# Side-chain substitutions in a nanobody against an ABM domain-containing protein

The site on this ABM domain-containing protein from Actinomycetota posed a mixed chemical problem. Its strands and helices presented nonpolar side chains close to a lysine, a glutamate and an acidic loop, and covering such a surface risks stripping water from polar groups without giving them new partners.

Target sequence: MKTIVVRYQVKPNRADENQQLIEAVFAQLDEREPEGFTYKVFRLEDGVSFIHVVIEHDVDHADSLQAVPAFQAFVADIADRCDVPPVAMGATVVGGYR

Starting nanobody (VHH) sequence: QVQLVESGGGLVQAGDSLRLSCAASGRTFSGHAFGWFRQALGKEREFVAVISADGSSTYYTDSVKGRFTISRDNAKNTVYLQMNSLKPEDTAVYYCARLLILIEGIFPTESTYSYWGQGTQVTVSS

Predicted starting complex, target first:
């Protein structure tokens, strides 16, 4: 099991665009139903900070989030959308509820 | 079980070439990005090269640009590192690794990889 947490801050005038791109990712995930990972995205109440959590449950059976075309579209110009660039960090799940 | 098996290391002289291979088993290869890291004696593991899942994007650390080429063969579930014009400072254990996420403009770190191989030694003598 591997967990990655990504945090970044977008330019204020690009924040709704960033969210729309993420919503397109989840629409494709709902359609394609890839297996083996949990993916959640949070837009913080400052309106510009985003946190992504990816948990790969079983590496032998996990499909690739990066193979999803809407995810590729989301990451394609993410540097241009950001005031604070993405920082990715590995994490350990210490617990979960629901 | 996922396994990443590196091969192709050895002892060579400065100016020589080597090709490293990383064989992946199971589903771990398809749709995933892969990279090479290296660790010289007494140093931290450092990024060398990364290739996107479809092979369309590659990135290199500055010290290997123009000399090293990362490639992949999806039919064989294998990633390669062609190392040309080797220098003594390229001496290290070379590790293959699978990325969970590849983001353009962000160099992968140890914390963003889901799997590592056991490594293969490359030694370049003067």
């Amino acid at each position: 099991m591997k967990t990655i947490v990504v945090r970044y801050q977008v330019k204020p005038n690009r924040a709704d665009e960033n969210q729309q791109l993420i919503e397109a990712v989840f629409a494709q995930l709902d359609e394609r139903e890839p297996e083996g990972f949990t993916y959640k995205v949070f837009r913080l109440e400052d309106g510009v900070s985003f946190i992504h959590v990816v948990i790969e449950h079983d590496v032998d059976h996990a499909d690739s989030l990066q193979a999803v075309p809407a995810f590729q579209a989301f990451v394609a110009d993410i540097a241009d959308r950001c005031d604070v660039p993405p920082v990715a960090m590995g994490a350990t799940v210490v617990g979960g509820y629901r | 079980q996922v396994q990443l098996v590196e091969s192709g290391g050895g002892l060579v002289q400065a100016g020589d070439s080597l090709r490293l291979s990383c064989a992946a088993s199971g589903r771990t290869f398809s749709g995933h990005a892969f990279g090479w890291f290296r660790q010289a004696l007494g140093k931290e593991r450092e990024f060398v090269a990364v290739i996107s899942a479809d092979g369309s994007s590659t990135y290199y650390t500055d010290s290997v640009k123009g000399r090293f080429t990362i490639s992949r063969d999806n039919a064989k579930n294998t990633v390669y590192l062609q190392m040309n014009s080797l220098k003594p400072e390229d001496t290290a254990v070379y590790y293959c690794a699978r990325l969970l996420i590849l983001i353009e403009g962000i160099f992968p770190t140890e914390s963003t990889y889901s799997y590592w191989g056991q490594g293969t030694q490359v030694t370049v003598s003067s």

All structures and binding outcomes here were computed predictions, and none was measured experimentally. Numbering is sequential along each chain rather than by an antibody scheme, and residues belong to the binder unless marked as the target's.

## 1. A53→P

When A53→P was introduced into the starting design, predicted binding tightened. In CDR2, alanine had made no steady contact, whereas proline rested against target Q66. The ring may have supplied contact surface while stiffening the loop. The substitution was carried forward.

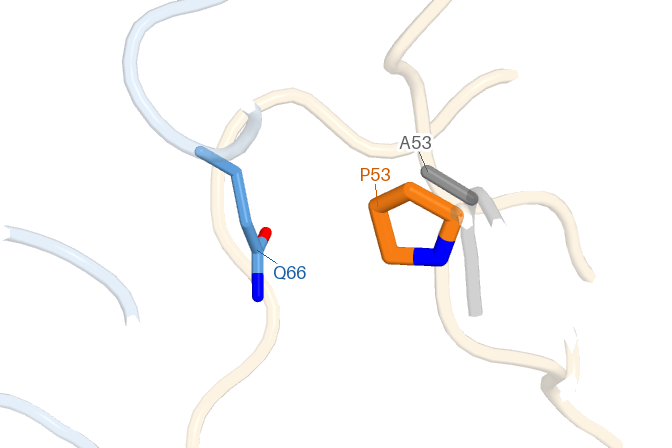
A53→P beside target Q66, with the old side chain gray, the new one orange and target residues blue. Each close-up shows one of several predicted models, with close polar atoms joined by dashes; the description keeps to bonds found in a majority of the models.

## 2. T28→A

Introducing T28→A left predicted affinity about level with the best design so far. The CDR1 threonine had grazed target V59 and D60, and alanine made no steady contact. Elsewhere, H32 gained a hydrogen bond to the backbone of target A62 while P53 left target Q66, possibly an even trade. Threonine was retained.

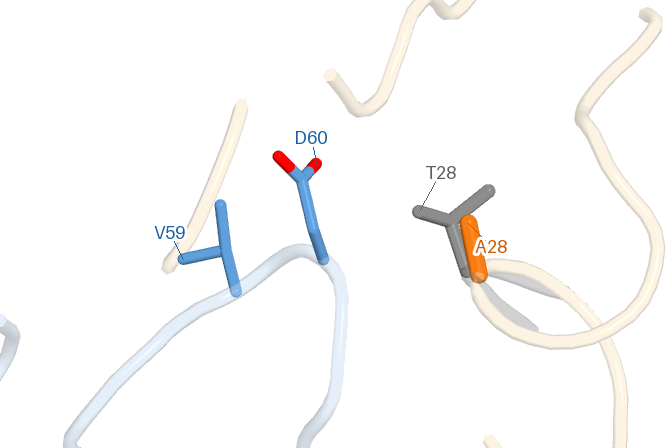
T28→A with target V59 and D60.

## 3. T109→V

In the T109→V variant, the modelled hold on the target was much stronger. This CDR3 position went from no steady contact to a light touch on target A88. I103 and I106 gained packing against target V75 and V6, respectively, while L100 lost target V54. Replacing a hydroxyl with a methyl may have acted mainly by resettling the loop over nonpolar surface. Valine was carried forward.

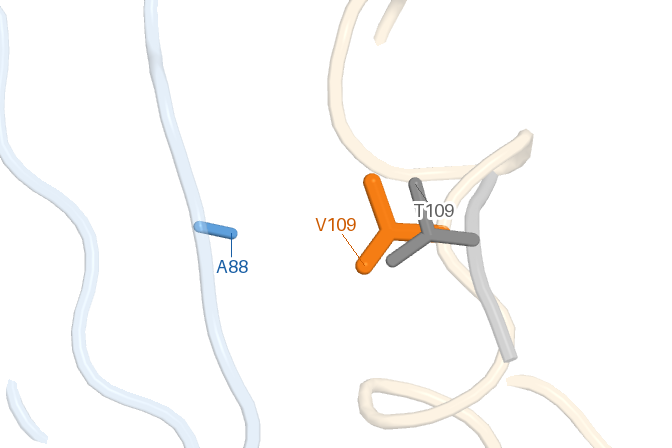
T109→V with target A88.

## 4. L100→V and T112→V

The variant combining L100→V and T112→V was predicted to be beneficial. In CDR3, V100 kept leucine's contacts with target I4 and E56, while V112 kept target I4 but gave up target A88 and M89. I101 gained target L65, and I106 exchanged target V6 for target V87. This comparison could not separate the substitutions, and both were carried forward.

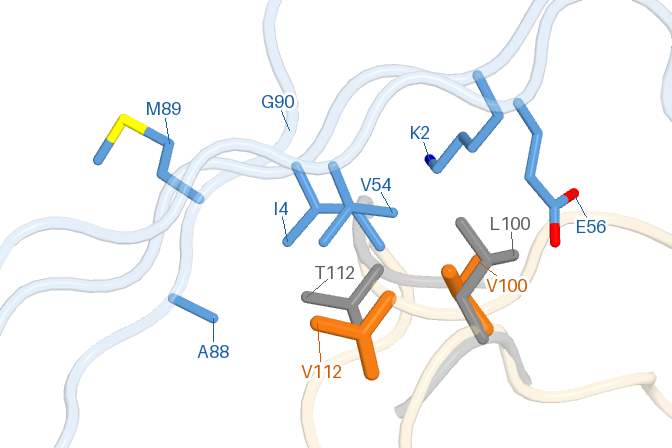
L100→V and T112→V with target residues including I4, E56, A88 and M89.

## 5. I106→N

Predicted affinity for I106→N was compromised. The CDR3 isoleucine had lain against target P86, V87 and A88. Asparagine still touched the latter two and hydrogen-bonded to the backbone of target P86 and A88. I103 moved from target V75 to target V6, and V112 gained target A88 and M89. The new bonds perhaps failed to repay the cost of desolvating an amide. Isoleucine stayed.

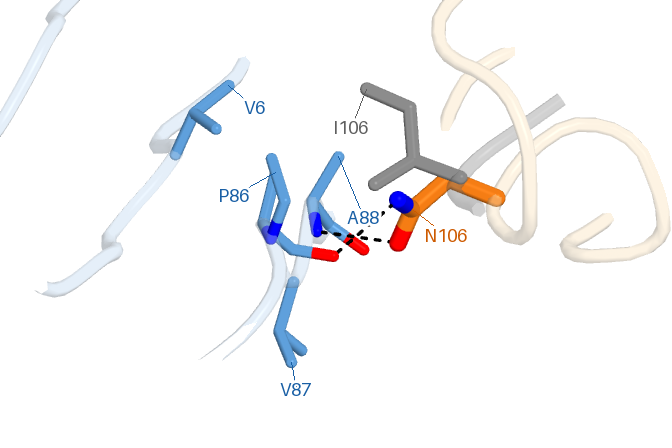
I106→N with target V6, P86, V87 and A88.

## 6. E104→I

When E104→I was introduced, predicted binding held steady. The CDR3 glutamate had only brushed target A79 and P86, and isoleucine found no lasting partner, suggesting that the charge contributed little. The substitution was not kept.

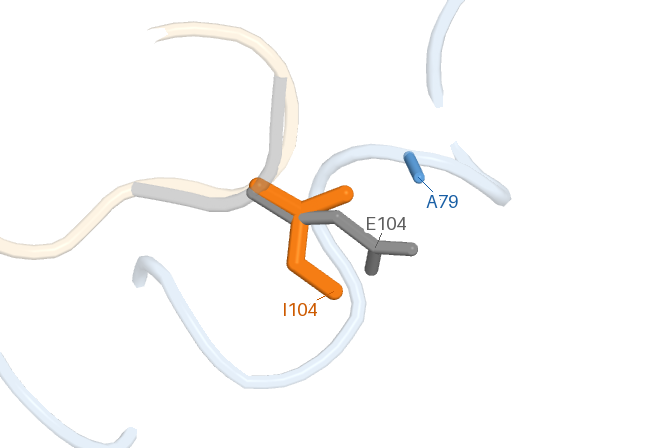
E104→I with target A79.

## 7. E104→P

Introducing E104→P left computed affinity essentially unchanged. Proline replaced glutamate's marginal contacts with packing against target V75 and I78, while I103 lost target V75. V100, I101 and I106 also reached target V54, Y39 and V6, respectively. The contacts did not explain why these additions brought no benefit, and glutamate remained.

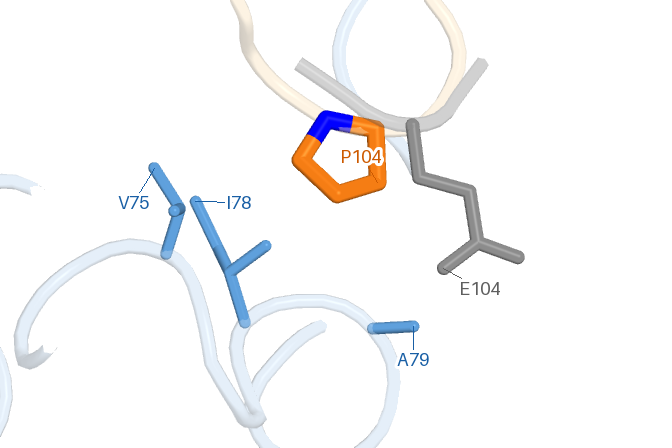
E104→P with target V75, I78 and A79.

## 8. S57→K

In the S57→K variant, the predicted hold was about the same. Neither side chain at this CDR2 position made steady contact with the target, so the added charge probably faced solvent. Serine was retained.

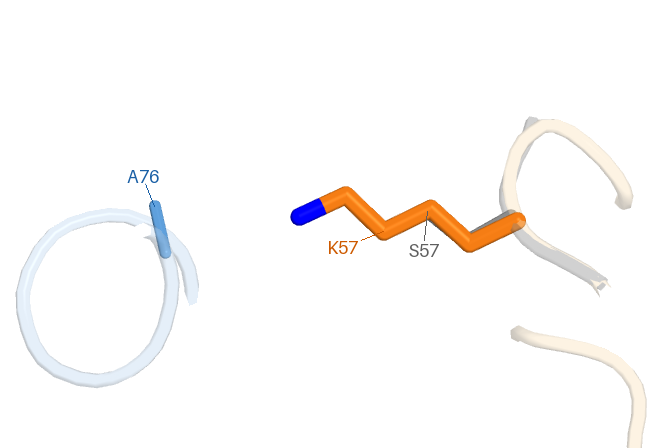
S57→K with target A76.

## 9. V112→S

The V112→S variant was predicted to be strongly detrimental. Valine had sat against target I4, whereas serine only skimmed target K2, I4 and A88. I101 also lost target L65, and I106 lost target V87. A smaller, polar side chain apparently supported CDR3 less well on the strands. Valine stayed.

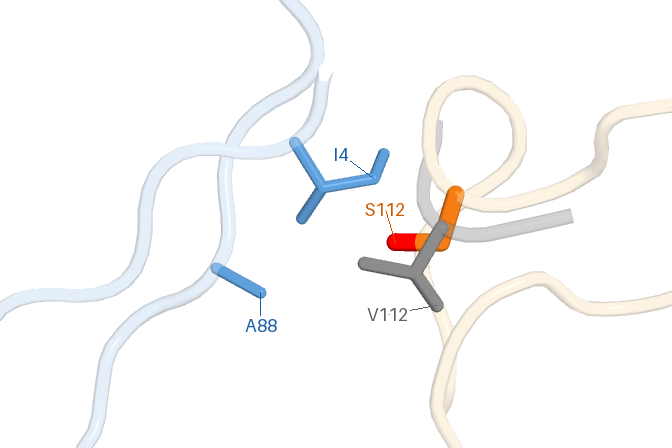
V112→S with target I4 and A88.

## 10. S114→A

Predicted affinity for S114→A was improved. Near the end of CDR3, serine had touched target K2 and hydrogen-bonded to target E56. Alanine instead met target V59, and framework Q1 gained contact with target D60. The hydrogen bond may have been dispensable because R98 already paired with that glutamate. This variant became the best design so far.

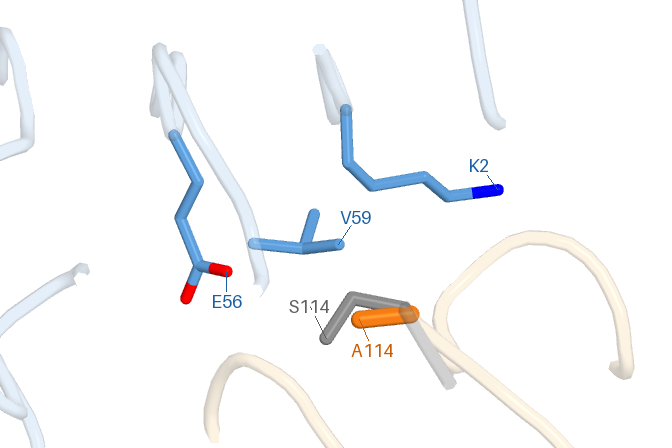
S114→A with target K2, E56 and V59.

## 11. R98→F

When R98→F was introduced, predicted binding became much looser. At the base of CDR3, arginine had formed a salt bridge with target E56 and a hydrogen bond to the backbone of target V59. Phenylalanine lay against the glutamate but could supply neither interaction, probably leaving its charge poorly compensated. Q1 and V2 also lost target D60, although V100 and V112 gained strand contacts. Arginine was retained.

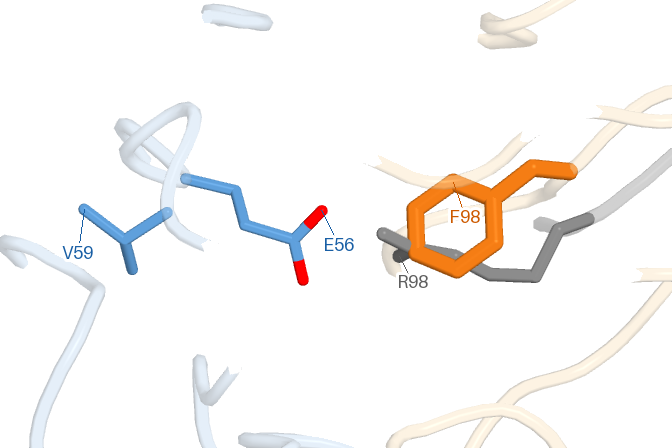
R98→F with target E56 and V59.

## 12. R98→Y and V109→Y

Introducing R98→Y with V109→Y sharply decreased predicted affinity. The binder could not be placed reliably, so no new contacts could be assigned. Losing the salt bridge to target E56 was a plausible cause, but added bulk where V109 had grazed target A88 could also have contributed. Neither substitution was kept.

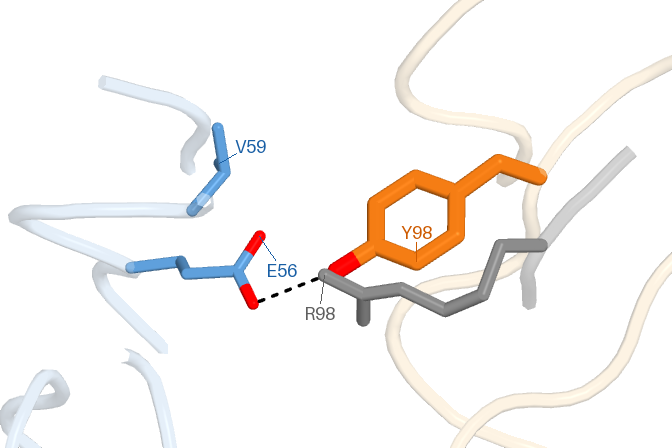
R98→Y with target E56 and V59.

## 13. Y113→F

In the Y113→F variant, the modelled hold was much weaker. The CDR3 tyrosine had scarcely reached target K2, while phenylalanine formed a backbone hydrogen bond to it. S111 gained target M89, but Q1, I101 and I103 lost target D60, L65 and V75, respectively. The local contacts did not explain the decline; the hydroxyl may have helped maintain the loop's shape. Tyrosine stayed.

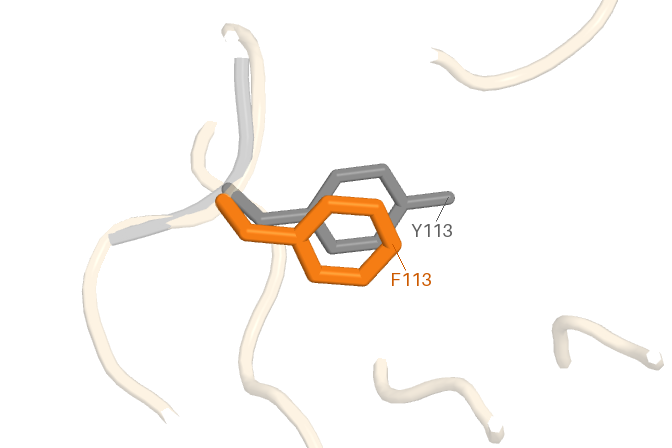
Y113→F, with no target residue near enough to be drawn.

## 14. R27→K

The R27→K variant was predicted to be inconsequential. This CDR1 arginine had formed a salt bridge with target D63 in the starting design, but only brushed target H61 in the best design so far. Lysine made no steady contact, so there was apparently little left to lose. Arginine remained.

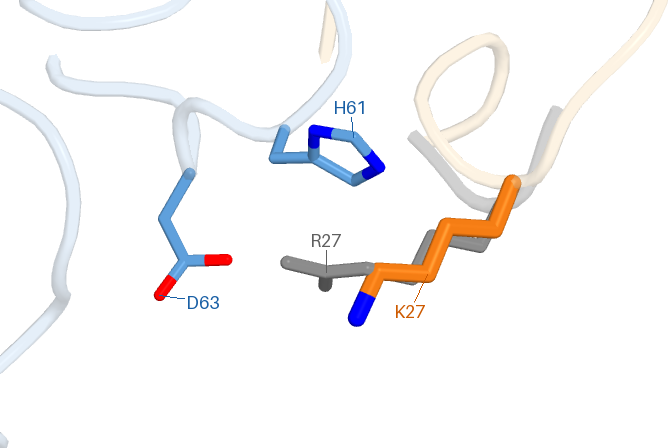
R27→K with target H61 and D63.

## 15. V112→T

Predicted affinity for V112→T was severely compromised. The restored threonine touched target A88 and M89 as well as target I4, but Q1, I101 and I103 lost target D60, L65 and P86, respectively. Because threonine resembles valine in size, this reversion and the serine variant together suggested that a hydroxyl was poorly tolerated here. Valine was retained.

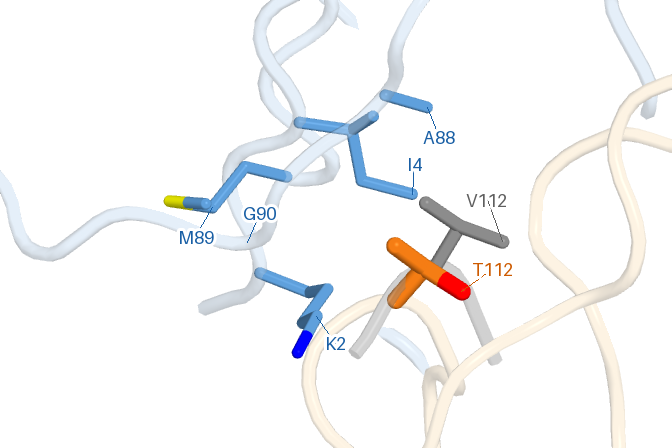
V112→T with target residues including I4, A88 and M89.

## 16. V100→A

When V100→A was introduced, predicted binding loosened greatly. Alanine kept valine's contact with target I4 but not with target E56, and the binder shifted. I101 engaged target F37, V54 and E56, while Q1 lost its packing and V2 its hydrogen bond with target D60, and P53 left target Q66. Valine's bulk may have been needed to seat the loop, and it was kept.

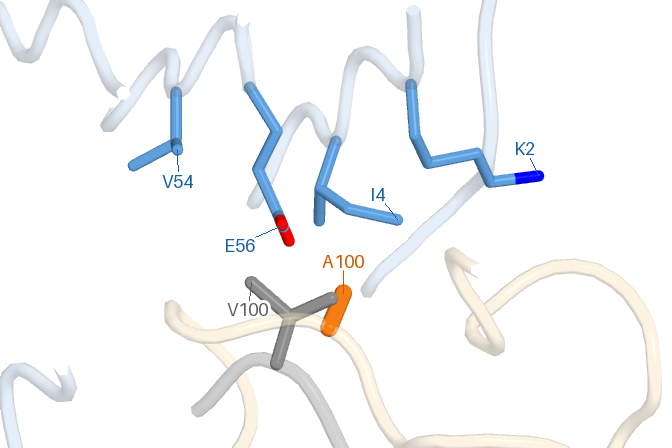
V100→A with target K2, I4, V54 and E56.

## 17. H32→V and V109→M

Introducing H32→V with V109→M greatly decreased computed affinity. The CDR1 histidine had hydrogen-bonded to the backbone of target A62 and rested against target S64, which valine merely grazed. Methionine made fuller contact with target A88 than V109 had, but Q1 and V2 lost target D60. Reduced contact with the acidic loop may have been responsible, although neither substitution was tested alone. Both were discarded.

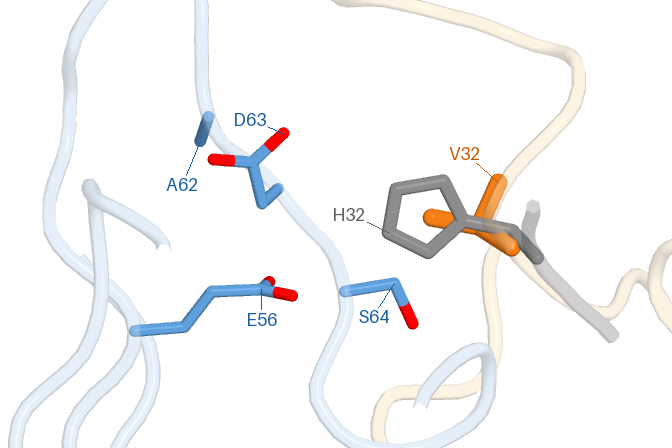
H32→V with target E56, A62, D63 and S64.

## The final design and the target's preferences

The best design overall was variant 10, carrying A53→P, L100→V, T109→V, T112→V and S114→A. It was predicted to bind far better than the starting design, and its interface was modelled with confidence.

Final sequence: QVQLVESGGGLVQAGDSLRLSCAASGRTFSGHAFGWFRQALGKEREFVAVISPDGSSTYYTDSVKGRFTISRDNAKNTVYLQMNSLKPEDTAVYYCARLVILIEGIFPVESVYAYWGQGTQVTVSS

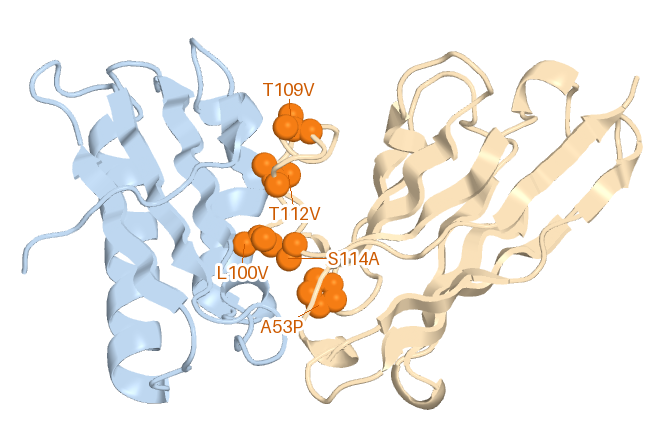
The final complex, with the target pale blue, the binder pale orange and side chains that differ from the start as orange spheres.

The predictions favored a largely nonpolar CDR3 face: valines at 100 and 112 against target I4, I101 against target L65 and F71, I103 against target V75 and P86, and I106 along target P86 to A88. They also favored valine at 109, alanine at 114 beside target V59, and proline at 53 against target Q66.

The favored polar arrangement paired R98 with target E56 and placed H32 on the acidic loop, supported by backbone hydrogen bonds from V2, G31, L102 and S111. Positions 27, 28, 57 and 104 tolerated the substitutions tried without benefit.

The predictions argued against an aromatic ring at 98, alanine at 100, asparagine at 106, a hydroxyl at 112 and removal of the hydroxyl from Y113. Overall, they favored matching each side chain's size and polarity to its surroundings over simply adding contacts.